# Fitting a minibinder to a DUF488 protein, swap by swap

A phenylalanine sits on a helix of our target, a DUF488 domain-containing protein from unclassified Methanosarcina. The binding site takes in that helix and some neighbouring strands and loops.

The target sequence: MEVKMLLETDFAHLKENISKNTEARFYVIMQHPPKYVRFNQIQECRILSPSDELLQKYKFGSVTWDGFKKKYLNDLKNPIARARIKFIAQESKVHDVYLVSDCDSEDYCYRILLQDAIENFK

The starting minibinder, 64 residues long: NREERLLRDATHLYRGAKQLMGGGKVSEELMQEIINALSAAYGKDKAEVRAVLEEIDAAIRAAQ

Predicted structure:
Amino acid sequence: MEVKMLLETDFAHLKENISKNTEARFYVIMQHPPKYVRFNQIQECRILSPSDELLQKYKFGSVTWDGFKKKYLNDLKNPIARARIKFIAQESKVHDVYLVSDCDSEDYCYRILLQDAIENFK
Amino acid sequence: NREERLLRDATHLYRGAKQLMGGGKVSEELMQEIINALSAAYGKDKAEVRAVLEEIDAAIRAAQ
């Protein structure tokens, strides 16, 4: 049985990762992604991105990381978001799935919170 | 508006389900997952949500 993985990449490595793994699926989890080359393996999934308001509050120091985390995880309880997370979790059993975002810090990246949420559905 | 958001969310969920099915007919199990999510999120009757999804499927097939 081949182990399939939930992975991560940024936009600088997106094309490289598509080329390396033609069977993988890619989910762009940003409200305002940069321009990128569209491929059939890529889906945009804005419902799983933190809101602009929440991102702005964290960036300007109006909320701590712990406050950001609590709000973001609560936002993921939205039934639409939960359904998208479940579908991604199911897909990651048969395909490598990449979560695509650009975080300013690896230690304080919402992609990791989403990754954990998806893995808990498996 | 709320109706536009529902249609957008329904379209995204339905296309995701078709991708899981390899482009084929969406299973009743996946249909129920979508119906339950949209009904809960928008307070819509499940039969009404199913009708919306059936219209989306018809539009996708017509575009092929």

That phenylalanine is target F87, and at the outset binder L13, L20, L30 and I34 surround it. A script picks swaps in the binder, and each candidate is compared with the parent sequence, the best design so far. Every structure and binding outcome here is a computer prediction, with nothing measured.

## Q19R

Problem: Does the Q19R candidate lose affinity for the target?

Solution: No, it gains predicted affinity. On the binder's first helix, Q19 hydrogen-bonds to target Q43 and E91. Arginine instead forms a salt bridge with E91 and rests against target R25, a trade that seems to outweigh bringing positive charges together. R19 is carried forward.

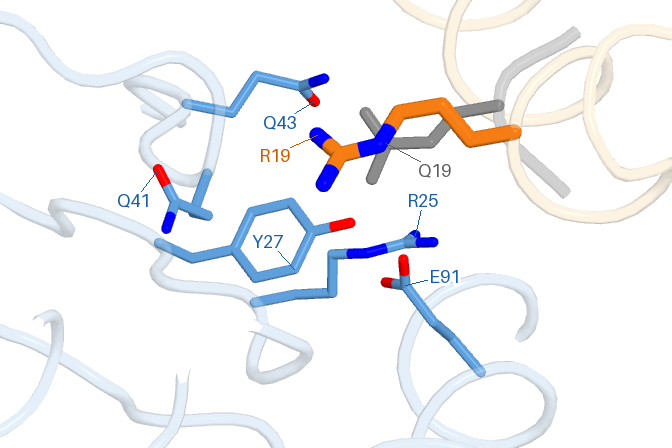
Q19R, with the old side chain gray, the new one orange, and target R25, Q43 and E91 blue. These views use one predicted model apiece and draw its polar contacts as dashes; a bond that most other predictions lack is treated as absent in the text.

## E33Y

Problem: Is the E33Y candidate predicted to bind more strongly?

Solution: No, it is predicted to bind more weakly. On the binder's second helix, E33 makes a salt bridge with target K86. Tyrosine lies against target A83, K86 and F87, but this apparently fails to make up for the missing charge. E33 stays.

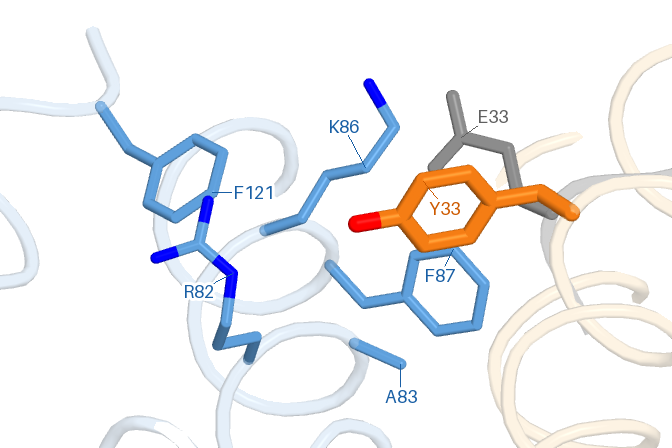
E33Y beside target A83, K86 and F87.

## G16E

Problem: How does G16E stack up against the parent sequence on binding?

Solution: Ahead of it, by prediction. G16, on the first helix, only grazes target F87, whereas glutamate settles against the ring. Binder A17 also reaches F87, and R19 gains a hydrogen bond to target Y27, so the benefit may be partly indirect. E16 joins the parent sequence.

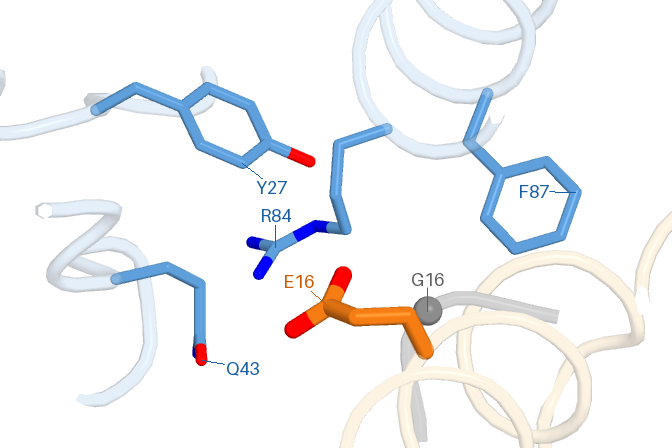
G16E among target Y27, Q43, R84 and F87.

## H12E and L38F

Problem: In which direction do H12E and L38F together push binding?

Solution: Upward, in the model. H12, on the first helix, has no lasting partner. Glutamate forms a salt bridge with target R46 and hydrogen-bonds to its backbone, despite lying against the acidic target E44. On the second helix, F38 touches target I80, as leucine did. Both swaps are kept, and neither can take sole credit.

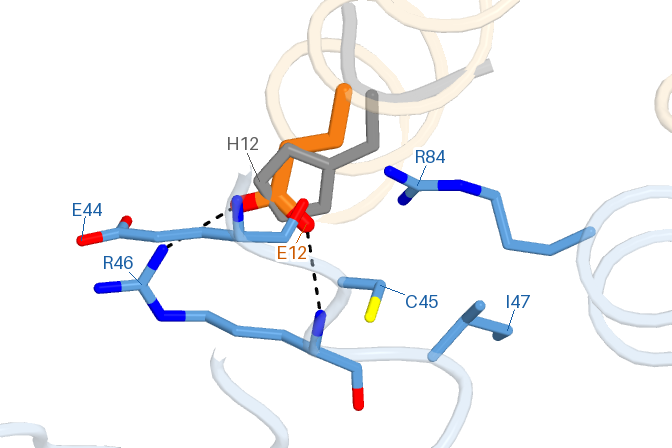
H12E near target E44, R46 and R84, with the old binder overlaid on the new pose.

## E12D and E16Q

Problem: Does the candidate with E12D and E16Q lose affinity?

Solution: Yes, predicted affinity is lost. The shorter D12 lets go of target R46 and makes a backbone hydrogen bond with target Q43. Q16 keeps the hydrogen bond to target Y27 but replaces a salt bridge to target R84 with hydrogen bonding. This candidate alone cannot separate the effects, and neither swap is kept.

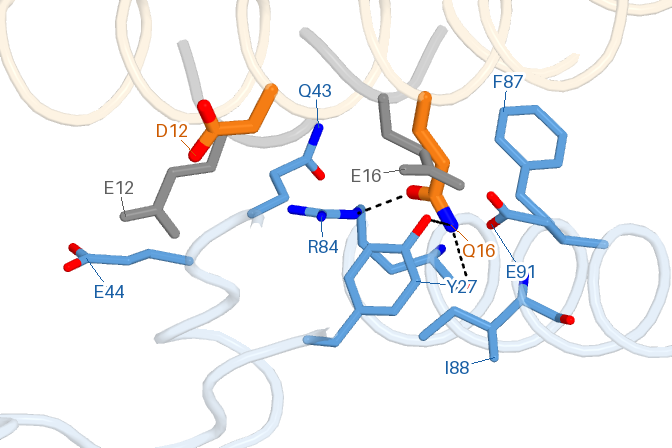
E12D and E16Q with target Y27, Q43, R84 and F87.

## R19K

Problem: Is R19K predicted to strengthen binding?

Solution: No, predicted binding is far weaker. Binder R19 touches target R25 and Q43 and hydrogen-bonds to Y27 and the backbone of N40 and Q41. Lysine bonds to the target backbone at N40 and I42 but misses Y27. Positive charge alone appears insufficient here.

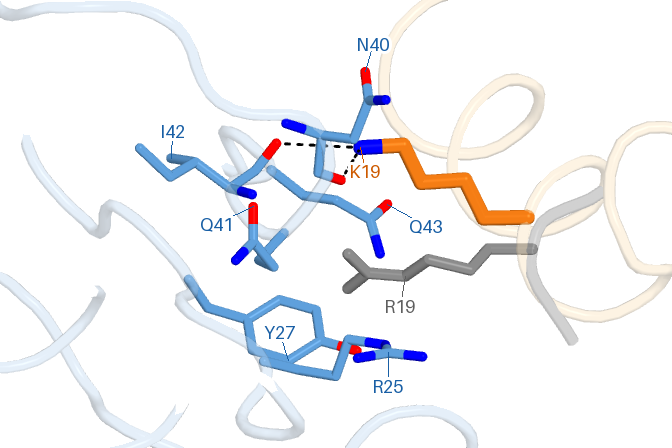
R19K near target Y27, N40, Q41 and I42.

## E12D

Problem: How does E12D alone compare with the parent sequence?

Solution: Far behind it on predicted binding. Aspartate keeps the charge but is one carbon shorter. It loses target R46 and merely brushes Q43, E44 and R84, suggesting that reach matters. The earlier paired swap suffers less, so E16Q may soften the damage.

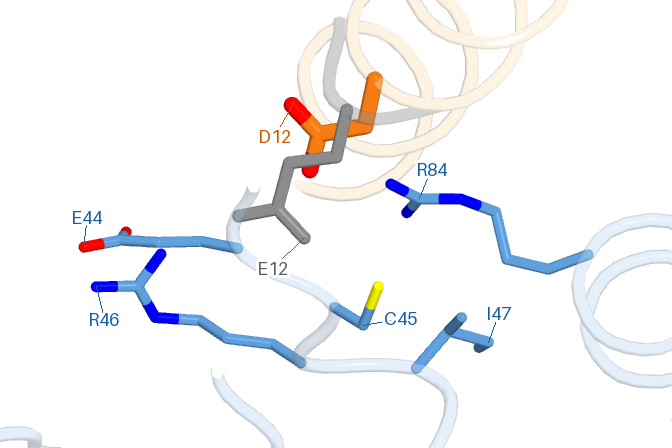
E12D beside target E44, R46 and R84.

## E12W

Problem: Which way does E12W move binding?

Solution: Sharply downward, by prediction. A bulky, neutral ring replaces the acid that pairs with target R46. The model cannot place this candidate reliably, so its contacts offer no explanation.

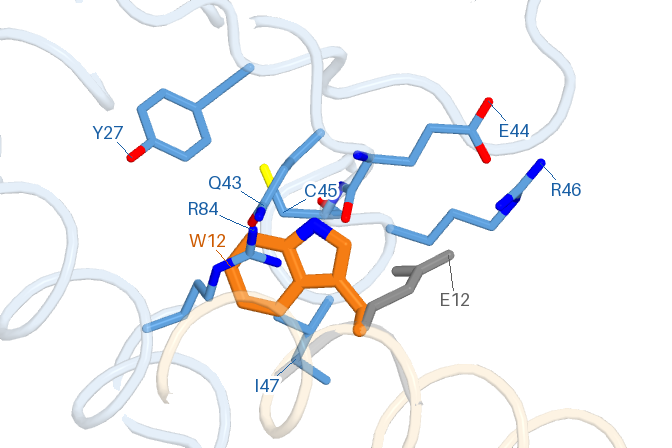
E12W overlaid on the earlier design's pose, near target E44, R46 and R84.

## E33W

Problem: Does E33W cost the binder affinity?

Solution: Yes, a great deal of predicted affinity. Like tyrosine, tryptophan leans on target A83, K86 and F87 while giving up the salt bridge to K86. Aromatic surface again looks like a poor substitute for an acid.

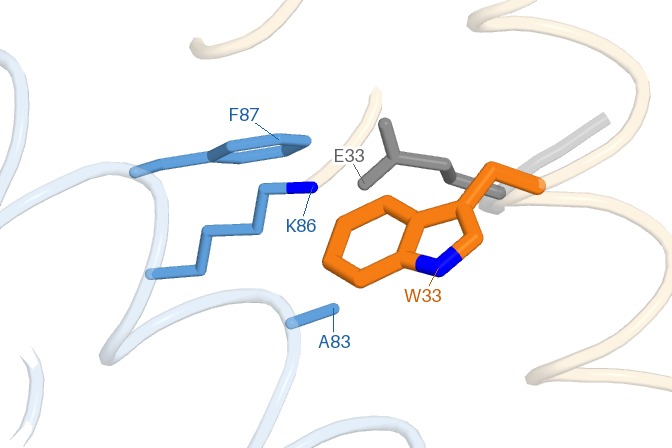
E33W against target A83, K86 and F87.

## D9E

Problem: Is the D9E candidate expected to bind more tightly?

Solution: No, it is expected to bind more weakly. D9, on the first helix, skims target I47, and glutamate adds only a glancing touch on I80. Meanwhile binder E12 loses its packing against target R46, and E16 its salt bridge to target R84. The cost may lie in these indirect changes.

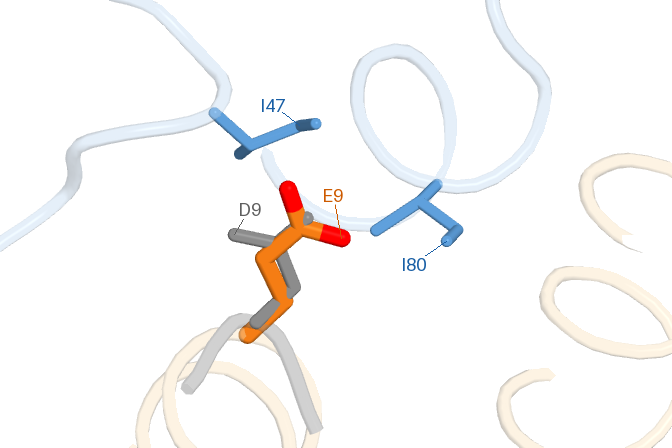
D9E near target I47 and I80.

## R19L

Problem: How does R19L measure up to the parent sequence?

Solution: Roughly level in predicted binding. Leucine rests on target Q43 without arginine's hydrogen bonds, so those bonds seem dispensable. The contacts do not explain why leucine is tolerated when lysine fares so badly. The parent sequence keeps R19.

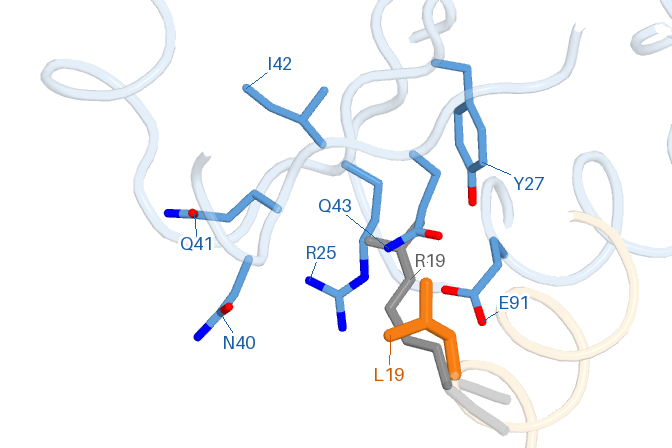
R19L among target R25, Y27, Q43 and E91.

## E33A

Problem: In which direction does E33A push binding?

Solution: Steeply downward, in the model. Alanine loses the salt bridge to target K86 and finds no other stable contact, while binder E16 also parts from target R84. With small and large neutral residues both falling short, the missing charge is the likely common cause.

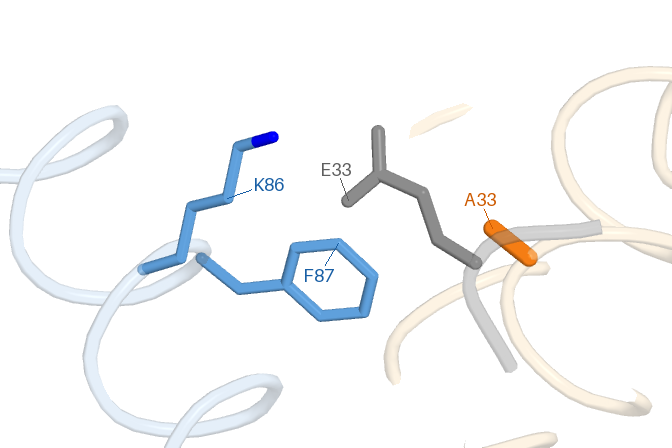
E33A beside target K86 and F87.

## F38W

Problem: Does the F38W candidate lose affinity?

Solution: Yes, predicted affinity drops sharply. Either ring sits against target I80, but with tryptophan, binder R15 loses its backbone hydrogen bond to target Q43, and E16 its salt bridge to target R84. The larger ring may nudge the binder out of position.

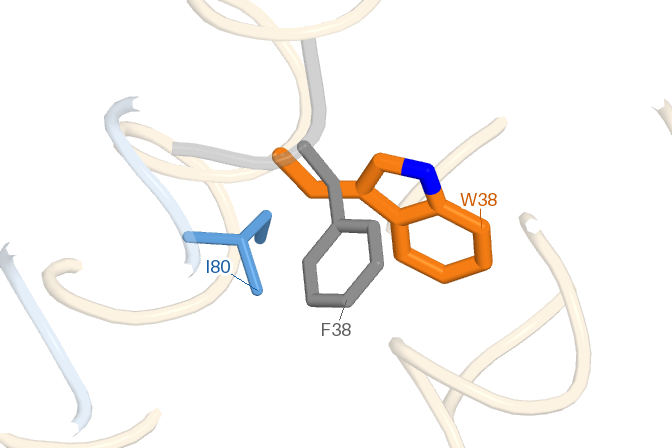
F38W next to target I80.

## A37G

Problem: Is A37G predicted to tighten binding?

Solution: No, predicted binding is much weaker. A37, on the second helix, nestles against target P79 and I80. Glycine removes that methyl group and tends to destabilize helices. Either could matter, but the modelled placement is too uncertain to tell.

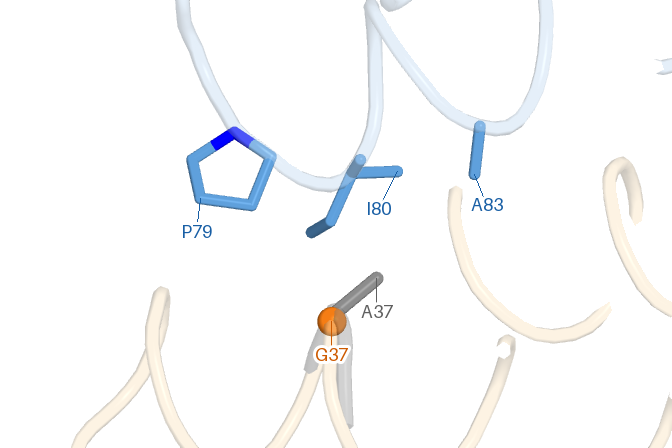
A37G overlaid on the earlier design's pose, beside target P79, I80 and A83.

## A37I

Problem: How does A37I stack up against the parent sequence?

Solution: Behind it on modelled binding. Isoleucine still meets target P79 and I80, but binder I34 slips off target F87 and R15 loses its bond to target Q43. Taken with the glycine result, this suggests a space sized for alanine.

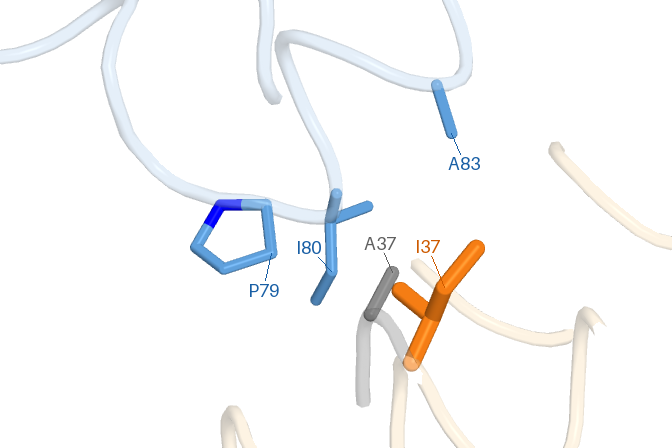
A37I against target P79, I80 and A83.

## E33D

Problem: Which way does E33D shift binding?

Solution: Neither way; predicted binding stays about the same. Aspartate preserves the salt bridge with target K86 and also touches F87, supporting the idea that charge matters more than length here. Binder E12 trades its salt bridge with target R46 for contacts with C45 and the I47 backbone, so that bridge seems replaceable. E33 remains in the parent sequence.

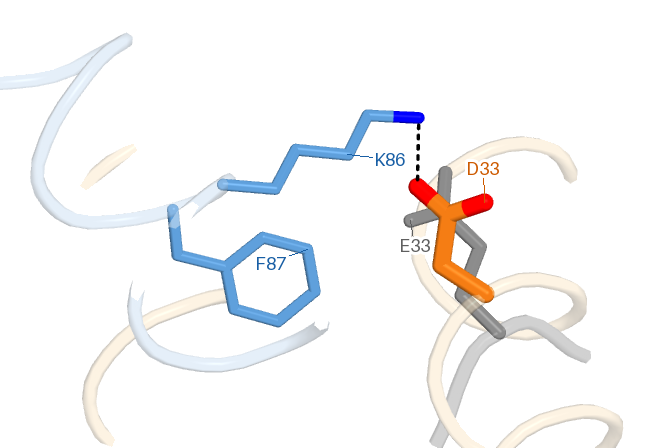
E33D with target K86 and F87.

## E16G

Problem: Does the E16G candidate give up affinity?

Solution: No, it gains predicted affinity and becomes the parent sequence. Glycine surrenders the hydrogen bond to target Y27 and the salt bridge to R84, but removes a negative charge near target E91. Binder E12 gains a backbone hydrogen bond to target R84, while A17 and R19 settle against target F87 and E91, respectively.

This undoes a swap that helped earlier. H12E and L38F have arrived in between, so the value of glutamate at position 16 seems to depend on the rest of the binder.

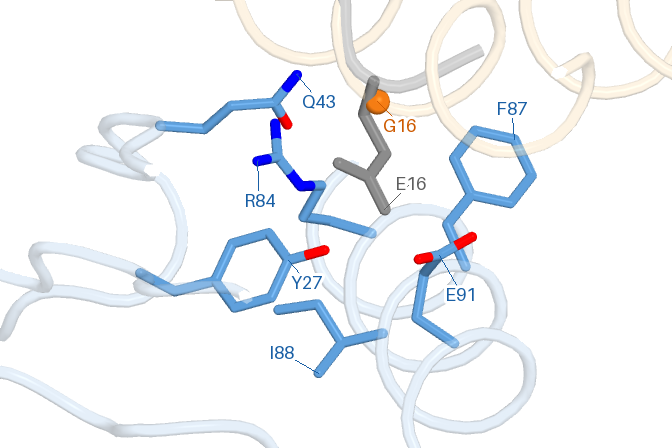
E16G among target Y27, R84, F87 and E91.

## I34M and K44V

Problem: Is the candidate with binder swaps I34M and K44V predicted to bind more strongly?

Solution: No, the prediction is comparable. On the second helix, methionine lies against target F87 as isoleucine does. Binder position 44 is in a loop, where neither residue holds a contact with the target. Neither swap is adopted.

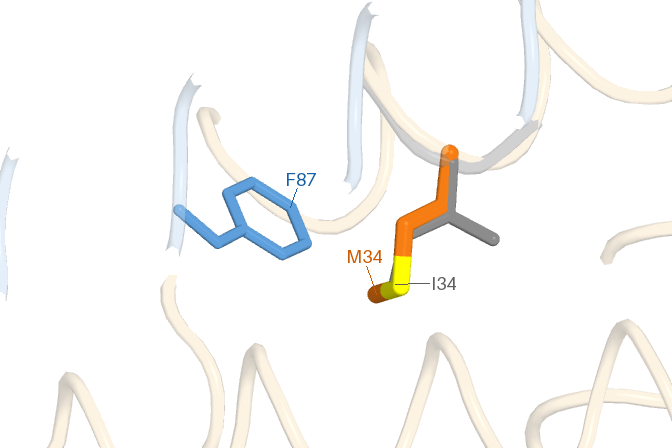
I34M beside target F87.

## A17V

Problem: How does A17V fare against the parent sequence?

Solution: It falls behind in predicted binding. Both residues touch target F87 from the first helix, but with valine, binder L13 leaves target A83 and L20 leaves target Q90. The branched side chain may crowd this patch, and a regained salt bridge from binder R19 to target E91 does not rescue it. A17 stays.

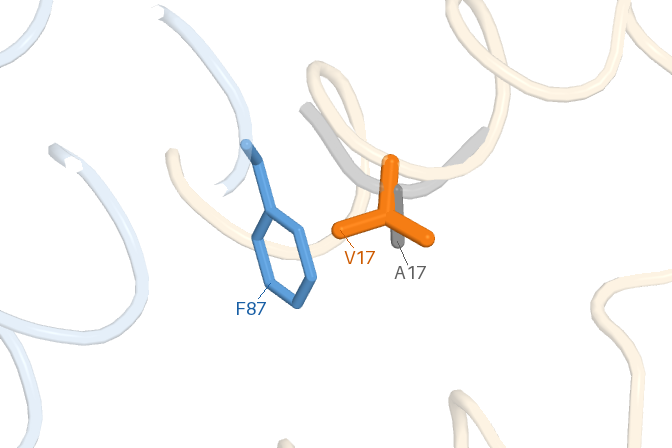
A17V against target F87.

## The final design

The best design is the E16G candidate, which is predicted to bind far better than the starting one. With position 16 back to glycine, its net swaps are H12E, Q19R and L38F.

Its sequence: NREERLLRDATELYRGAKRLMGGGKVSEELMQEIINAFSAAYGKDKAEVRAVLEEIDAAIRAAQ

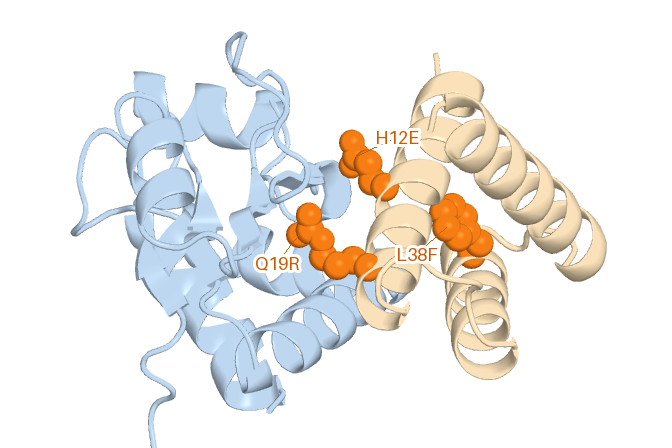
The whole final complex, with the target pale blue, the binder pale orange, and side chains that differ from the start as orange spheres.

## What this target wants from a binder

The predictions favor a closely fitted hydrophobic face. Binder L13, A17, L20, L30 and I34 gather around target F87, while binder A37, F38, A40, A41 and Y42 cover the patch at target P79 and I80. Alanine is preferred at 17 and 37, phenylalanine beats tryptophan at 38, and methionine seems tolerated at 34.

Around that face, they favor well-placed acids. Position 12 appears to need the length of glutamate to reach the target strand around R46, whereas position 33 can pair with target K86 through either glutamate or aspartate. At 19, near target Y27 and Q43, arginine does well and leucine about equally. Glycine is favored over glutamate at 16 once E12 and F38 are present.

The predictions argue against neutral residues at 33, aspartate or tryptophan at 12, lysine at 19, glutamate at 9, glycine at 37, and extra bulk at 17, 37 or 38.